Client: Which surface of the transcriptional repressor NrdR does this minibinder cover?

The target sequence: MKCHHCQSCENKVVESRDVADGDAIRRRRECLSCGYRFTTYERVERPSLVVVKRSGVRQLFSREKLLSGLQKACEKTPVTNMQLESFVGSIERELYGRGEPEVESVRIGELVMQGLPGLSEVAYVRFASVYRHFKDITGFEKELSKMRDARSSQVDPKSQSVKKQAKR

The starting binder: NREAMRIYRLAEQLYELLNQLPMSPDQRRRAIDAFDRITELANEPEITDAIIEEMLDTFEAMIPLAKEIVRDNGIFQFM

Modelled complex:
Amino acid sequence: MKCHHCQSCENKVVESRDVADGDAIRRRRECLSCGYRFTTYERVERPSLVVVKRSGVRQLFSREKLLSGLQKACEKTPVTNMQLESFVGSIERELYGRGEPEVESVRIGELVMQGLPGLSEVAYVRFASVYRHFKDITGFEKELSKMRDARSSQVDPKSQSVKKQAKR
Amino acid sequence: NREAMRIYRLAEQLYELLNQLPMSPDQRRRAIDAFDRITELANEPEITDAIIEEMLDTFEAMIPLAKEIVRDNGIFQFM
């Protein structure tokens, strides 16, 4: 493990602790060359998991993206980093436990929606609010379709002519 | 004009929704340009059928942009 301060690969572990319900080991390390202390996490290597977006775009699943989004949802809540790591770990266990190489992005959102109330009601409300915006776009599509249908099927040439005259 | 004002109100609601989300500079420019165009059209002294159709076309173009912005949202980036 390379020290980010002096680039030495010689260091020692000064503390270890199981995190994420045993899915990872957090280690506090000290560089033997410069004394800089840093933290590493050790996890079982997992196969690549592809996230299929609604658009059909494929991206690799990123633990960091999921954690970052949850950290934003949990801002100014009592939720600790250890609780977040445990929650993310539970989602990863579900995703990787199926053994499939691909997962739809909406499935990940469903897992978050299912578990987040148990972590923080405030974070749940924040996440559900953003998720509602995602779904509200369908409502705008429906309103657009209604307006286009009304114009094409119910435009009366006589009424249209009267409207033009009335605007004069 | 009732129809023009309804389109404007829907576009305003969608624009306000998008402003609650992080946008790239390009996405923000596209959202502003679309809403500005709809606002300009809604303020025309005579609201013709051609104006209404352009307002609808512009509003329709906001929808794929909105889907992109929501998908790229930091909370929702994993989706």
């Amino acid at each position: 493990m390379k020290c980010h301060h002096c680039q030495s690969c010689e260091n020692k572990v000064v503390e270890s602790r199981d995190v994420a319900d045993g899915d990872a080991i957090r280690r506090r390390r000290e560089c033997l060359s410069c004394g800089y202390r840093f933290t590493t996490y050790e996890r079982v290597e997992r196969p690549s998991l592809v996230v299929v977006k609604r658009s059909g775009v494929r991206q690799l699943f990123s633990r960091e993206k999921l954690l970052s989004g949850l950290q934003k949802a949990c801002e100014k809540t009592p939720v600790t980093n250890m609780q977040l790591e445990s929650f993310v770990g539970s989602i990863e266990r579900e995703l990787y436990g199926r053994g499939e190489p691909e997962v739809e992005s909406v499935r990940i959102g469903e897992l978050v929606m299912q578990g987040l109330p148990g972590l923080s009601e405030v974070a749940y409300v924040r996440f559900a609010s953003v998720y509602r915006h995602f779904k509200d776009i369908t409502g705008f599509e429906k309103e657009l379709s209604k307006m286009r249908d009304a114009r094409s099927s119910q435009v009366d040439p006589k009424s249209q002519s009267v409207k033009k005259q009335a605007k004069r | 004009n009732r129809e023009a004002m309804r389109i404007y109100r829907l576009a305003e609601q969608l624009y306000e929704l998008l402003n609650q989300l992080p946008m790239s500079p390009d996405q923000r420019r596209r959202a502003i340009d679309a809403f500005d165009r709809i606002t300009e059209l809604a303020n025309e002294p005579e609201i013709t059928d051609a104006i209404i159709e352009e307002m609808l076309d512009t509003f329709e173009a906001m929808i794929p942009l909105a889907k992109e912005i929501v998908r790229d949202n930091g909370i929702f980036q994993f989706m």

Consultant: Mostly a helical face. Binder helices 1 and 3 lie along the target's hydrophobic I137, F140, L144 and M147, with salt bridges to the flanking E141, E143, R148 and R151. The binder's tail reaches a patch around the target's L66, I108 and F127. All structures and outcomes here are computed predictions, not laboratory measurements.

Client: The first trial makes two binder edits, I to R at position 63 and F to W at position 78. I63 rests against the target's E141, and F78 against L66, I108 and F127. What happens?

Consultant: The pair comes out behind the start in the prediction. No reliable pose emerges, and this trial alone cannot separate the edits.

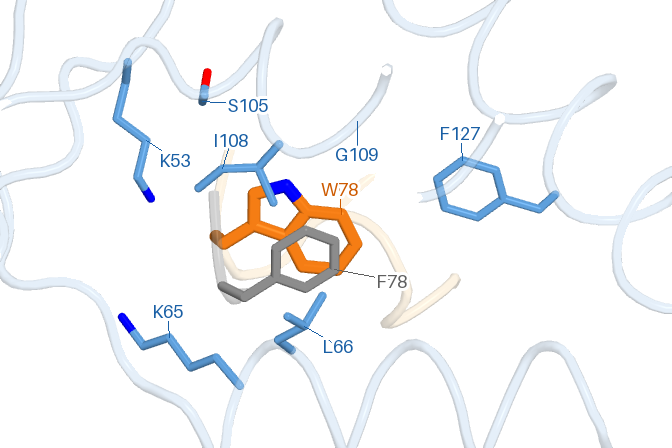
F to W at position 78 near the target's L66, I108 and F127, with the old side chain gray, the new one orange and target residues blue. In every panel, a dashed line is a polar contact in that particular model; the discussion ignores those that don't recur across predictions.

Client: And F to W at position 78 alone?

Consultant: That comes out level, so the start remains the current lead. W78 keeps only the target's F127, and the binder's M79 loses its backbone hydrogen bond to S105. The earlier setback therefore probably involves the arginine.

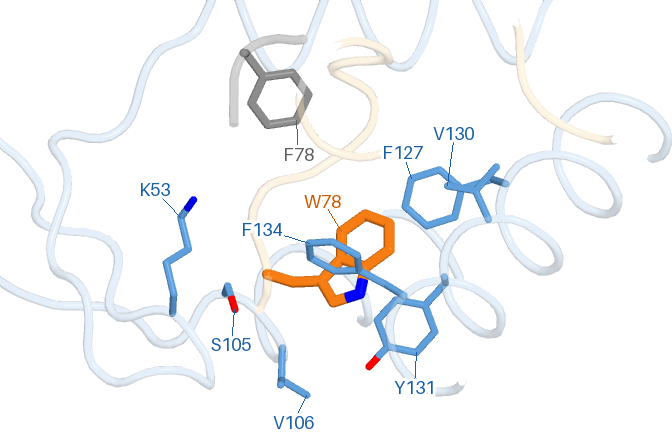
F to W at position 78 near the target's F127 and Y131, with the old binder laid onto the new pose.

Client: What about I to W at position 7, Q to M at position 13 and Q to T at position 20? The originals meet the target's M147, F140 and H133 respectively, the last through a hydrogen bond.

Consultant: In the prediction they come out behind, with no dependable pose. Crowding by tryptophan is one possible cause.

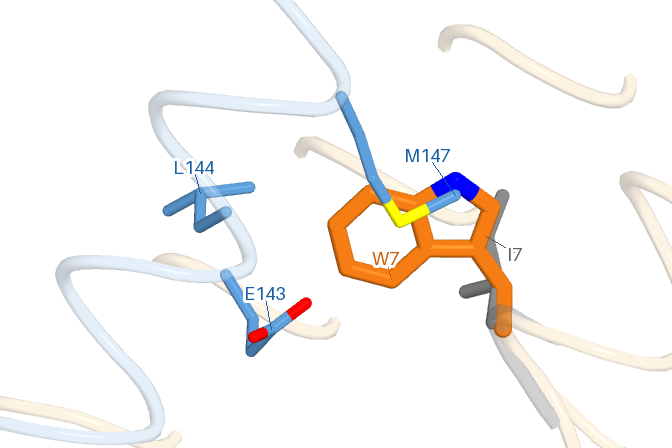
I to W at position 7 near the target's E143 and M147, with the variant laid onto the earlier pose.

Client: Next are I to Y at position 47, I to Q at position 52 and E to Y at position 53. I47 has no steady partner, I52 touches the target's R151, and E53 forms salt bridges with R148 and R151.

Consultant: The prediction is about even, and the edits are dropped. Those bridges may be dispensable, though the pose is too uncertain to interpret.

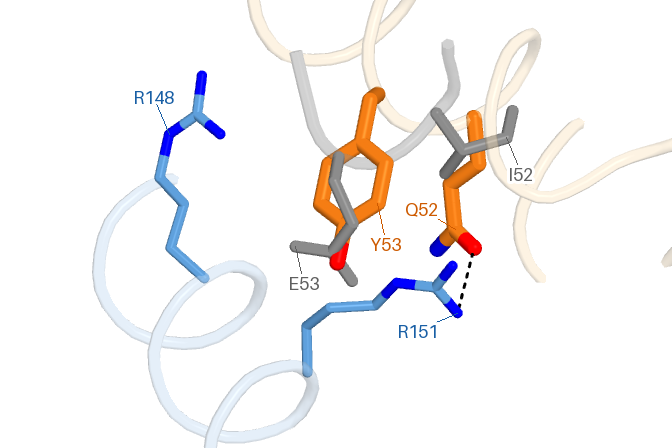
E to Y at position 53 and I to Q at position 52, beside the target's R148 and R151.

Client: How about L to F at position 56, F to R at position 59 and I to V at position 75? On the target, L56 touches M147, F59 touches F140 and L144, and I75 touches F127.

Consultant: This set comes out behind in the prediction, without a clear placement. Burying a charge against hydrophobic residues is a plausible cost, but no edit is isolated.

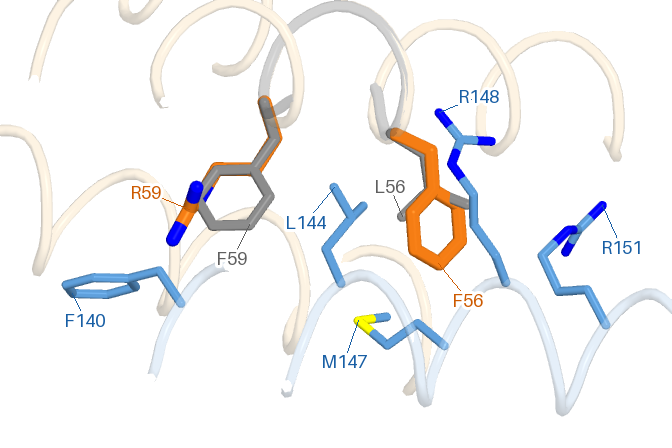
L to F at position 56 and F to R at position 59 near the target's F140, L144 and M147, with the variant laid onto the earlier pose.

Client: And K to F at position 67? The lysine lies against the target's I137 and forms a salt bridge with E141.

Consultant: It comes out far ahead in the prediction and becomes the current lead. F67 nestles among the target's R54, F134, I137 and T138, suggesting that covering this partly hydrophobic patch is worth more than the salt bridge. Elsewhere, the binder's F78 gains a backbone hydrogen bond to the target's K53.

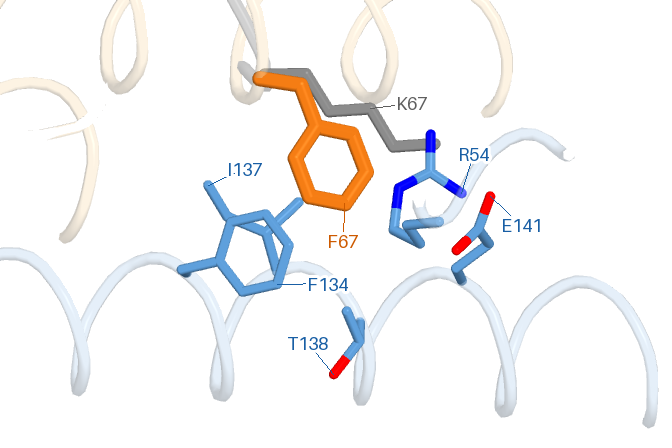
K to F at position 67 among the target's R54, F134, I137 and T138, with the old binder laid onto the new pose.

Client: What does E to A at position 3 do? E3 forms a salt bridge with the target's R151.

Consultant: It comes out level and is not kept. A3 makes no steady contact, but the binder's D49 and E53 also pair with R151, which may cushion the loss.

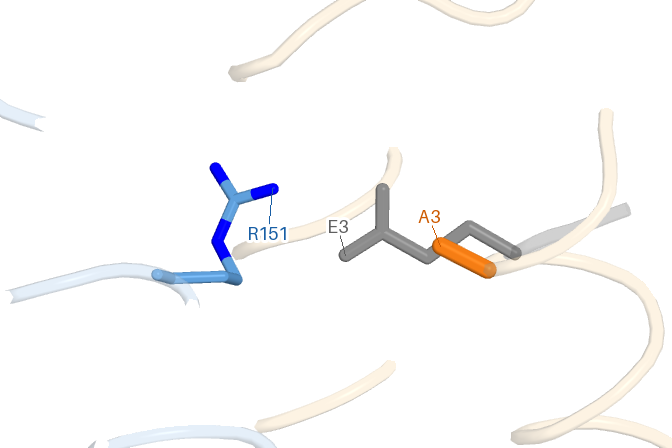
E to A at position 3, beside the target's R151.

Client: Now I to S at position 7, F to P at position 67 and F to Q at position 78. I7 touches the target's M147, F67 the patch around F134, and F78 the one around L66 and F127.

Consultant: These come out far behind in the prediction, with no trustworthy pose. Three large hydrophobic side chains go at once, and proline may also distort helix 3.

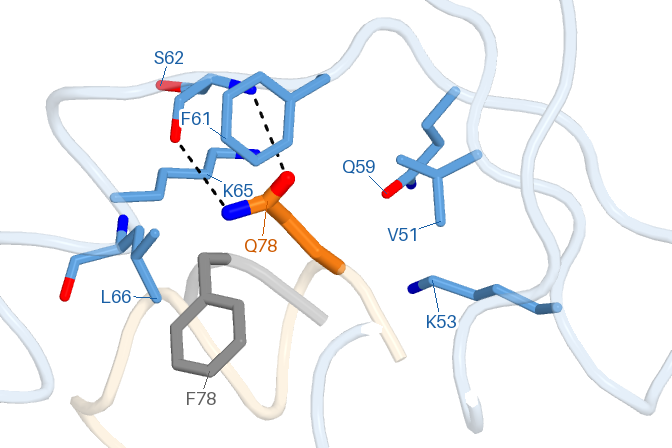
F to Q at position 78, near the target's K53, K65 and L66.

Client: What of L to M at position 21 with F to L at position 76? L21 touches the target's H133, and F76 touches F127, V130, Y131 and F134.

Consultant: Together they come out far ahead in the prediction, and both enter the current lead. Each keeps the same partners, while the binder's N73 gains the target's V130 and F78 gains G109. A smaller leucine might let the tail settle better, but the methionine could matter too.

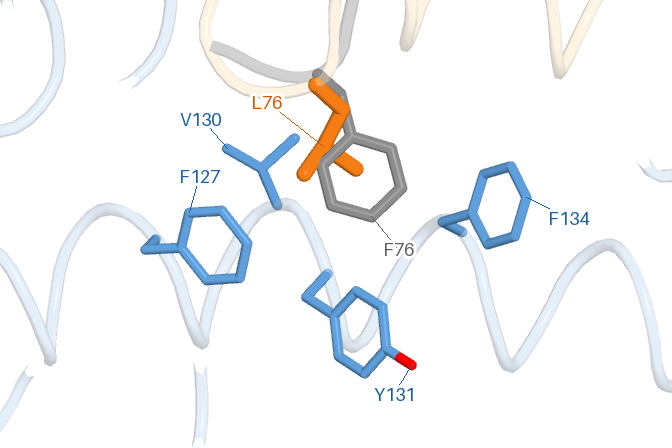
F to L at position 76, among the target's F127, V130, Y131 and F134.

Client: Then Q to E at position 20, F to L at position 59 and F to W at position 67? On the target, Q20 touches H133, F59 touches F140 and L144, and F67 touches F134, I137 and T138.

Consultant: The prediction is essentially unchanged, so the current lead stays. W67 covers the same patch and hydrogen bonds to the target's E141, while L59 loses F140. Gains and losses may cancel.

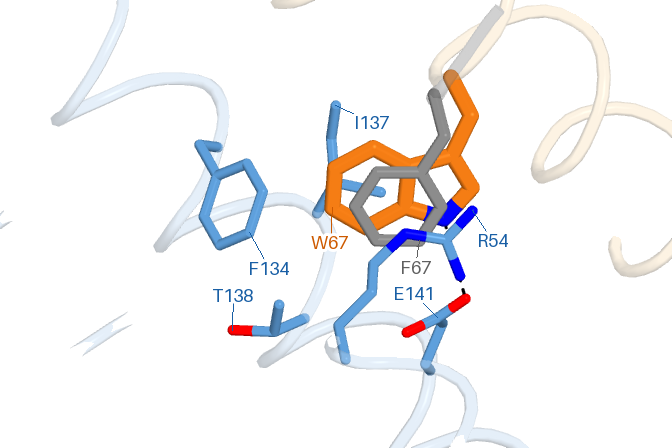
F to W at position 67, near the target's F134, I137 and E141.

Client: Consider L to W at position 56, I to W at position 63 and A to F at position 66. L56 meets the target's M147, I63 meets E141 and L144, and A66 meets I137.

Consultant: That variant comes out far behind in the prediction and cannot be placed reliably. Three bulkier side chains probably overfill the space between the helices.

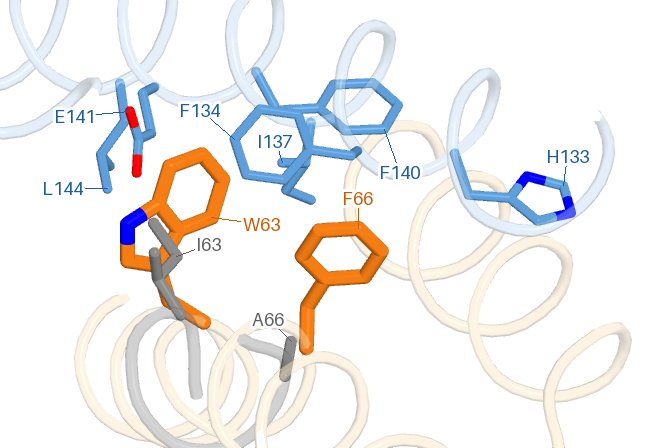
I to W at position 63 and A to F at position 66, near the target's I137, E141 and L144.

Client: How do Q to F at position 13, N to Q at position 73 and Q to P at position 77 fare? Q13 touches the target's F140, N73 touches V130, and Q77 only grazes K53, K65 and S68.

Consultant: They come out ahead in the prediction and join the current lead. F13 and Q73 keep those partners, and P77 sits against the target's K65 and G69, although F78 loses its hydrogen bond to K53. Aromatic packing on F140 or a stiffer tail could contribute.

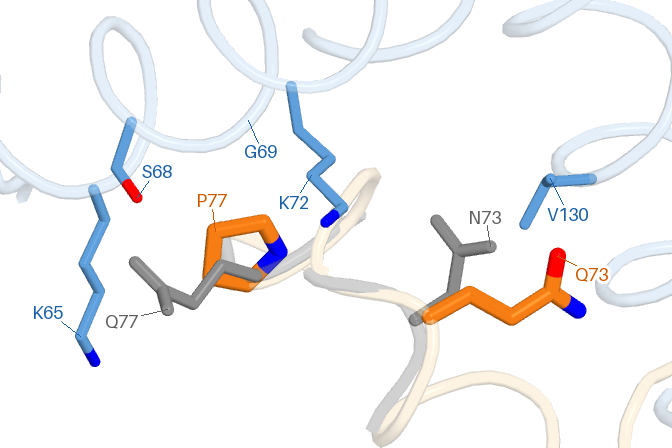
Q to P at position 77 and N to Q at position 73, near the target's K65, G69 and V130.

Client: And I to Y at position 63 with I to L at position 75? I63 touches the target's E141 and L144, and I75 touches K72, A73, F127 and V130.

Consultant: In the prediction, this pair comes out behind. L75 keeps the same partners and Y63 adds hydrogen bonds to the target's backbone, but the binder's F67 loses T138. Tyrosine may nudge the helix aside, though the contacts give no clear explanation.

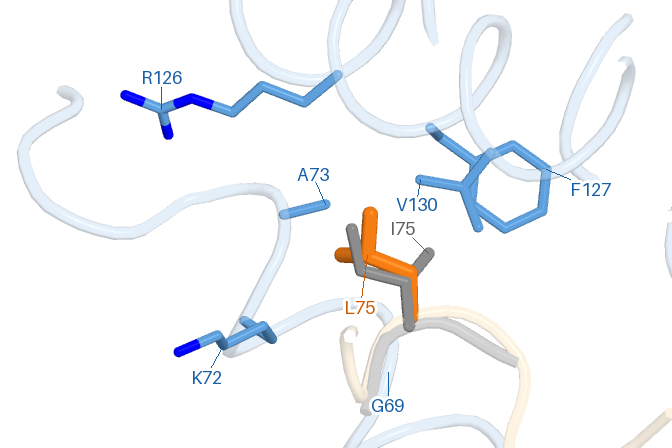
I to L at position 75, among the target's K72, A73, F127 and V130.

Client: What about E to N at position 53, where the acid pairs with the target's R148 and R151?

Consultant: It comes out even, and E53 stays. N53 hydrogen bonds to R151, and neighboring binder acids probably make this charge dispensable.

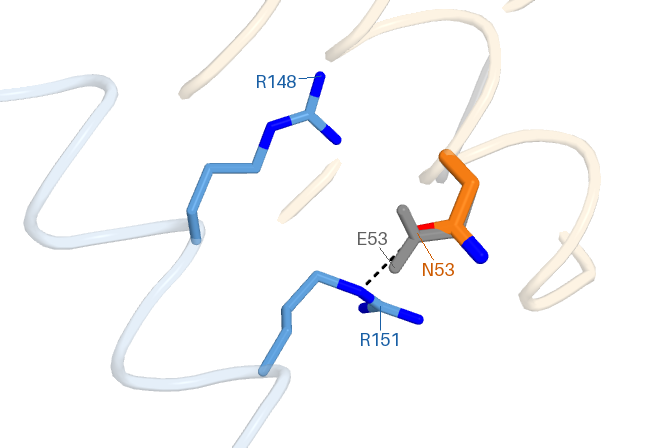
E to N at position 53, beside the target's R148 and R151.

Client: Next come I to H at position 52, I to W at position 63 and F to V at position 78. On the target, I52 touches R151, I63 touches E141 and L144, and F78 touches L66, I108, G109 and F127.

Consultant: The trio comes out far behind in the prediction, lacking a credible pose. Tryptophan may be too large for its site and valine too small.

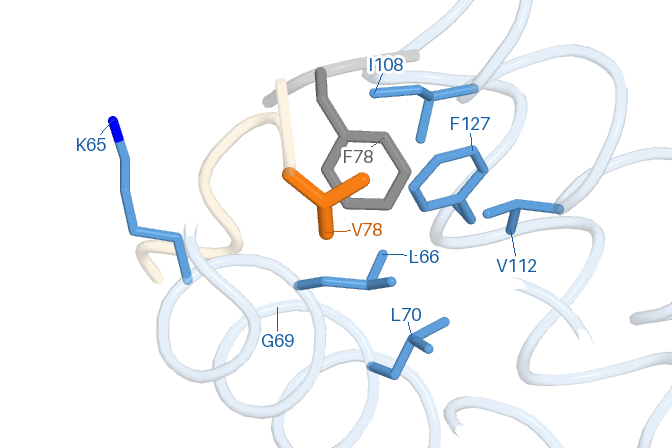
F to V at position 78, near the target's L66, I108 and F127.

Client: What follows from Q to H at position 20, I to W at position 52 and P to W at position 77? Q20 meets the target's H133, I52 meets R151, and P77 meets K65 and G69.

Consultant: They come out behind in the prediction. H20 has no steady partner, and W77 keeps only K65. W52 still touches R151 but may crowd it, since the binder's E53 loses its salt bridge there.

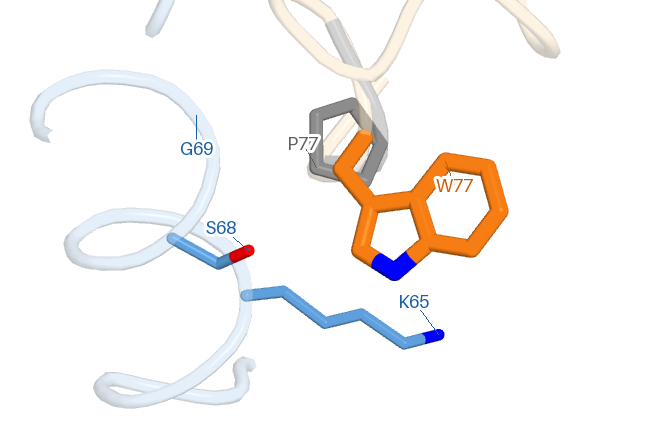
P to W at position 77, beside the target's K65, S68 and G69.

Client: And R to K at position 6, L to V at position 10 and F to D at position 78? R6 pairs with the target's E143 and touches M147, L10 touches F140 and E143, and F78 occupies the patch around L66.

Consultant: This one comes out behind in the prediction. K6 and V10 keep their partners, whereas D78 touches only the target's K65. A likely reason is that aspartate suits the hydrophobic patch poorly, though helix 1 contacts also shift.

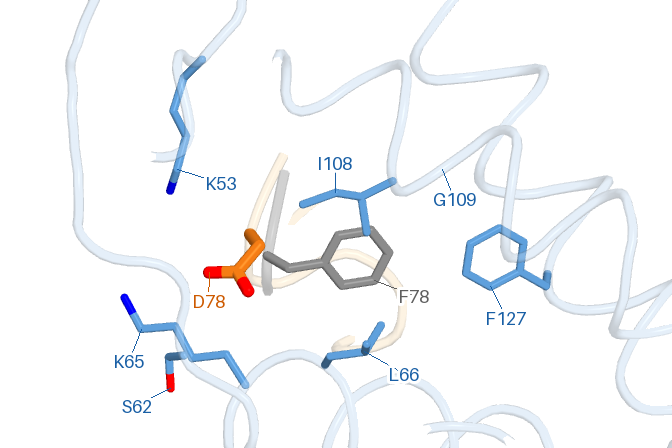
F to D at position 78, near the target's K65, L66, I108 and F127.

Client: Which design ranks highest overall?

Consultant: The one carrying F13, M21, F67, Q73, L76 and P77. It comes out far ahead of the start in the prediction, with a confidently modelled interface.

Its sequence: NREAMRIYRLAEFLYELLNQMPMSPDQRRRAIDAFDRITELANEPEITDAIIEEMLDTFEAMIPLAFEIVRDQGILPFM

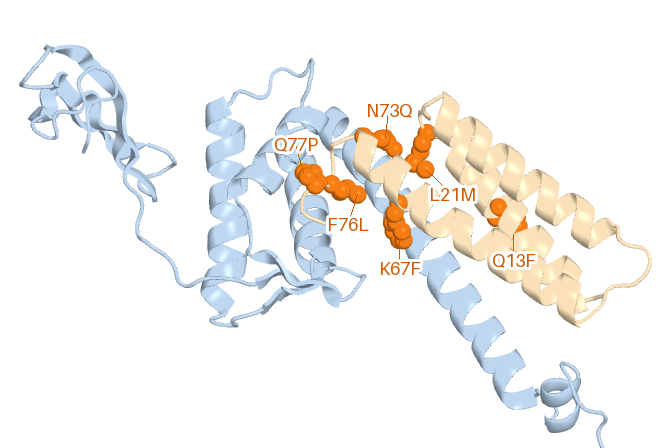
The whole final complex, with the target pale blue, the binder pale orange and side chains that differ from the start as orange spheres.

Client: So what does this target want from a binder?

Consultant: Most clearly, the predictions favor an aromatic residue at binder position 67, against the target's F134 and I137. With less certainty, since those edits come in groups, they favor a hydrophobic tail with L76, P77 and an aromatic at 78, M21 beside the target's H133, and hydrophobic residues at 13 and 59 over F140 and L144. Acids suit the target's R148 and R151, though the binder's E3 or E53 can each be spared. The predictions argue against combinations that put small or polar residues at 78, arginine at 59, proline at 67, or extra bulk at 56, 66 and especially 63.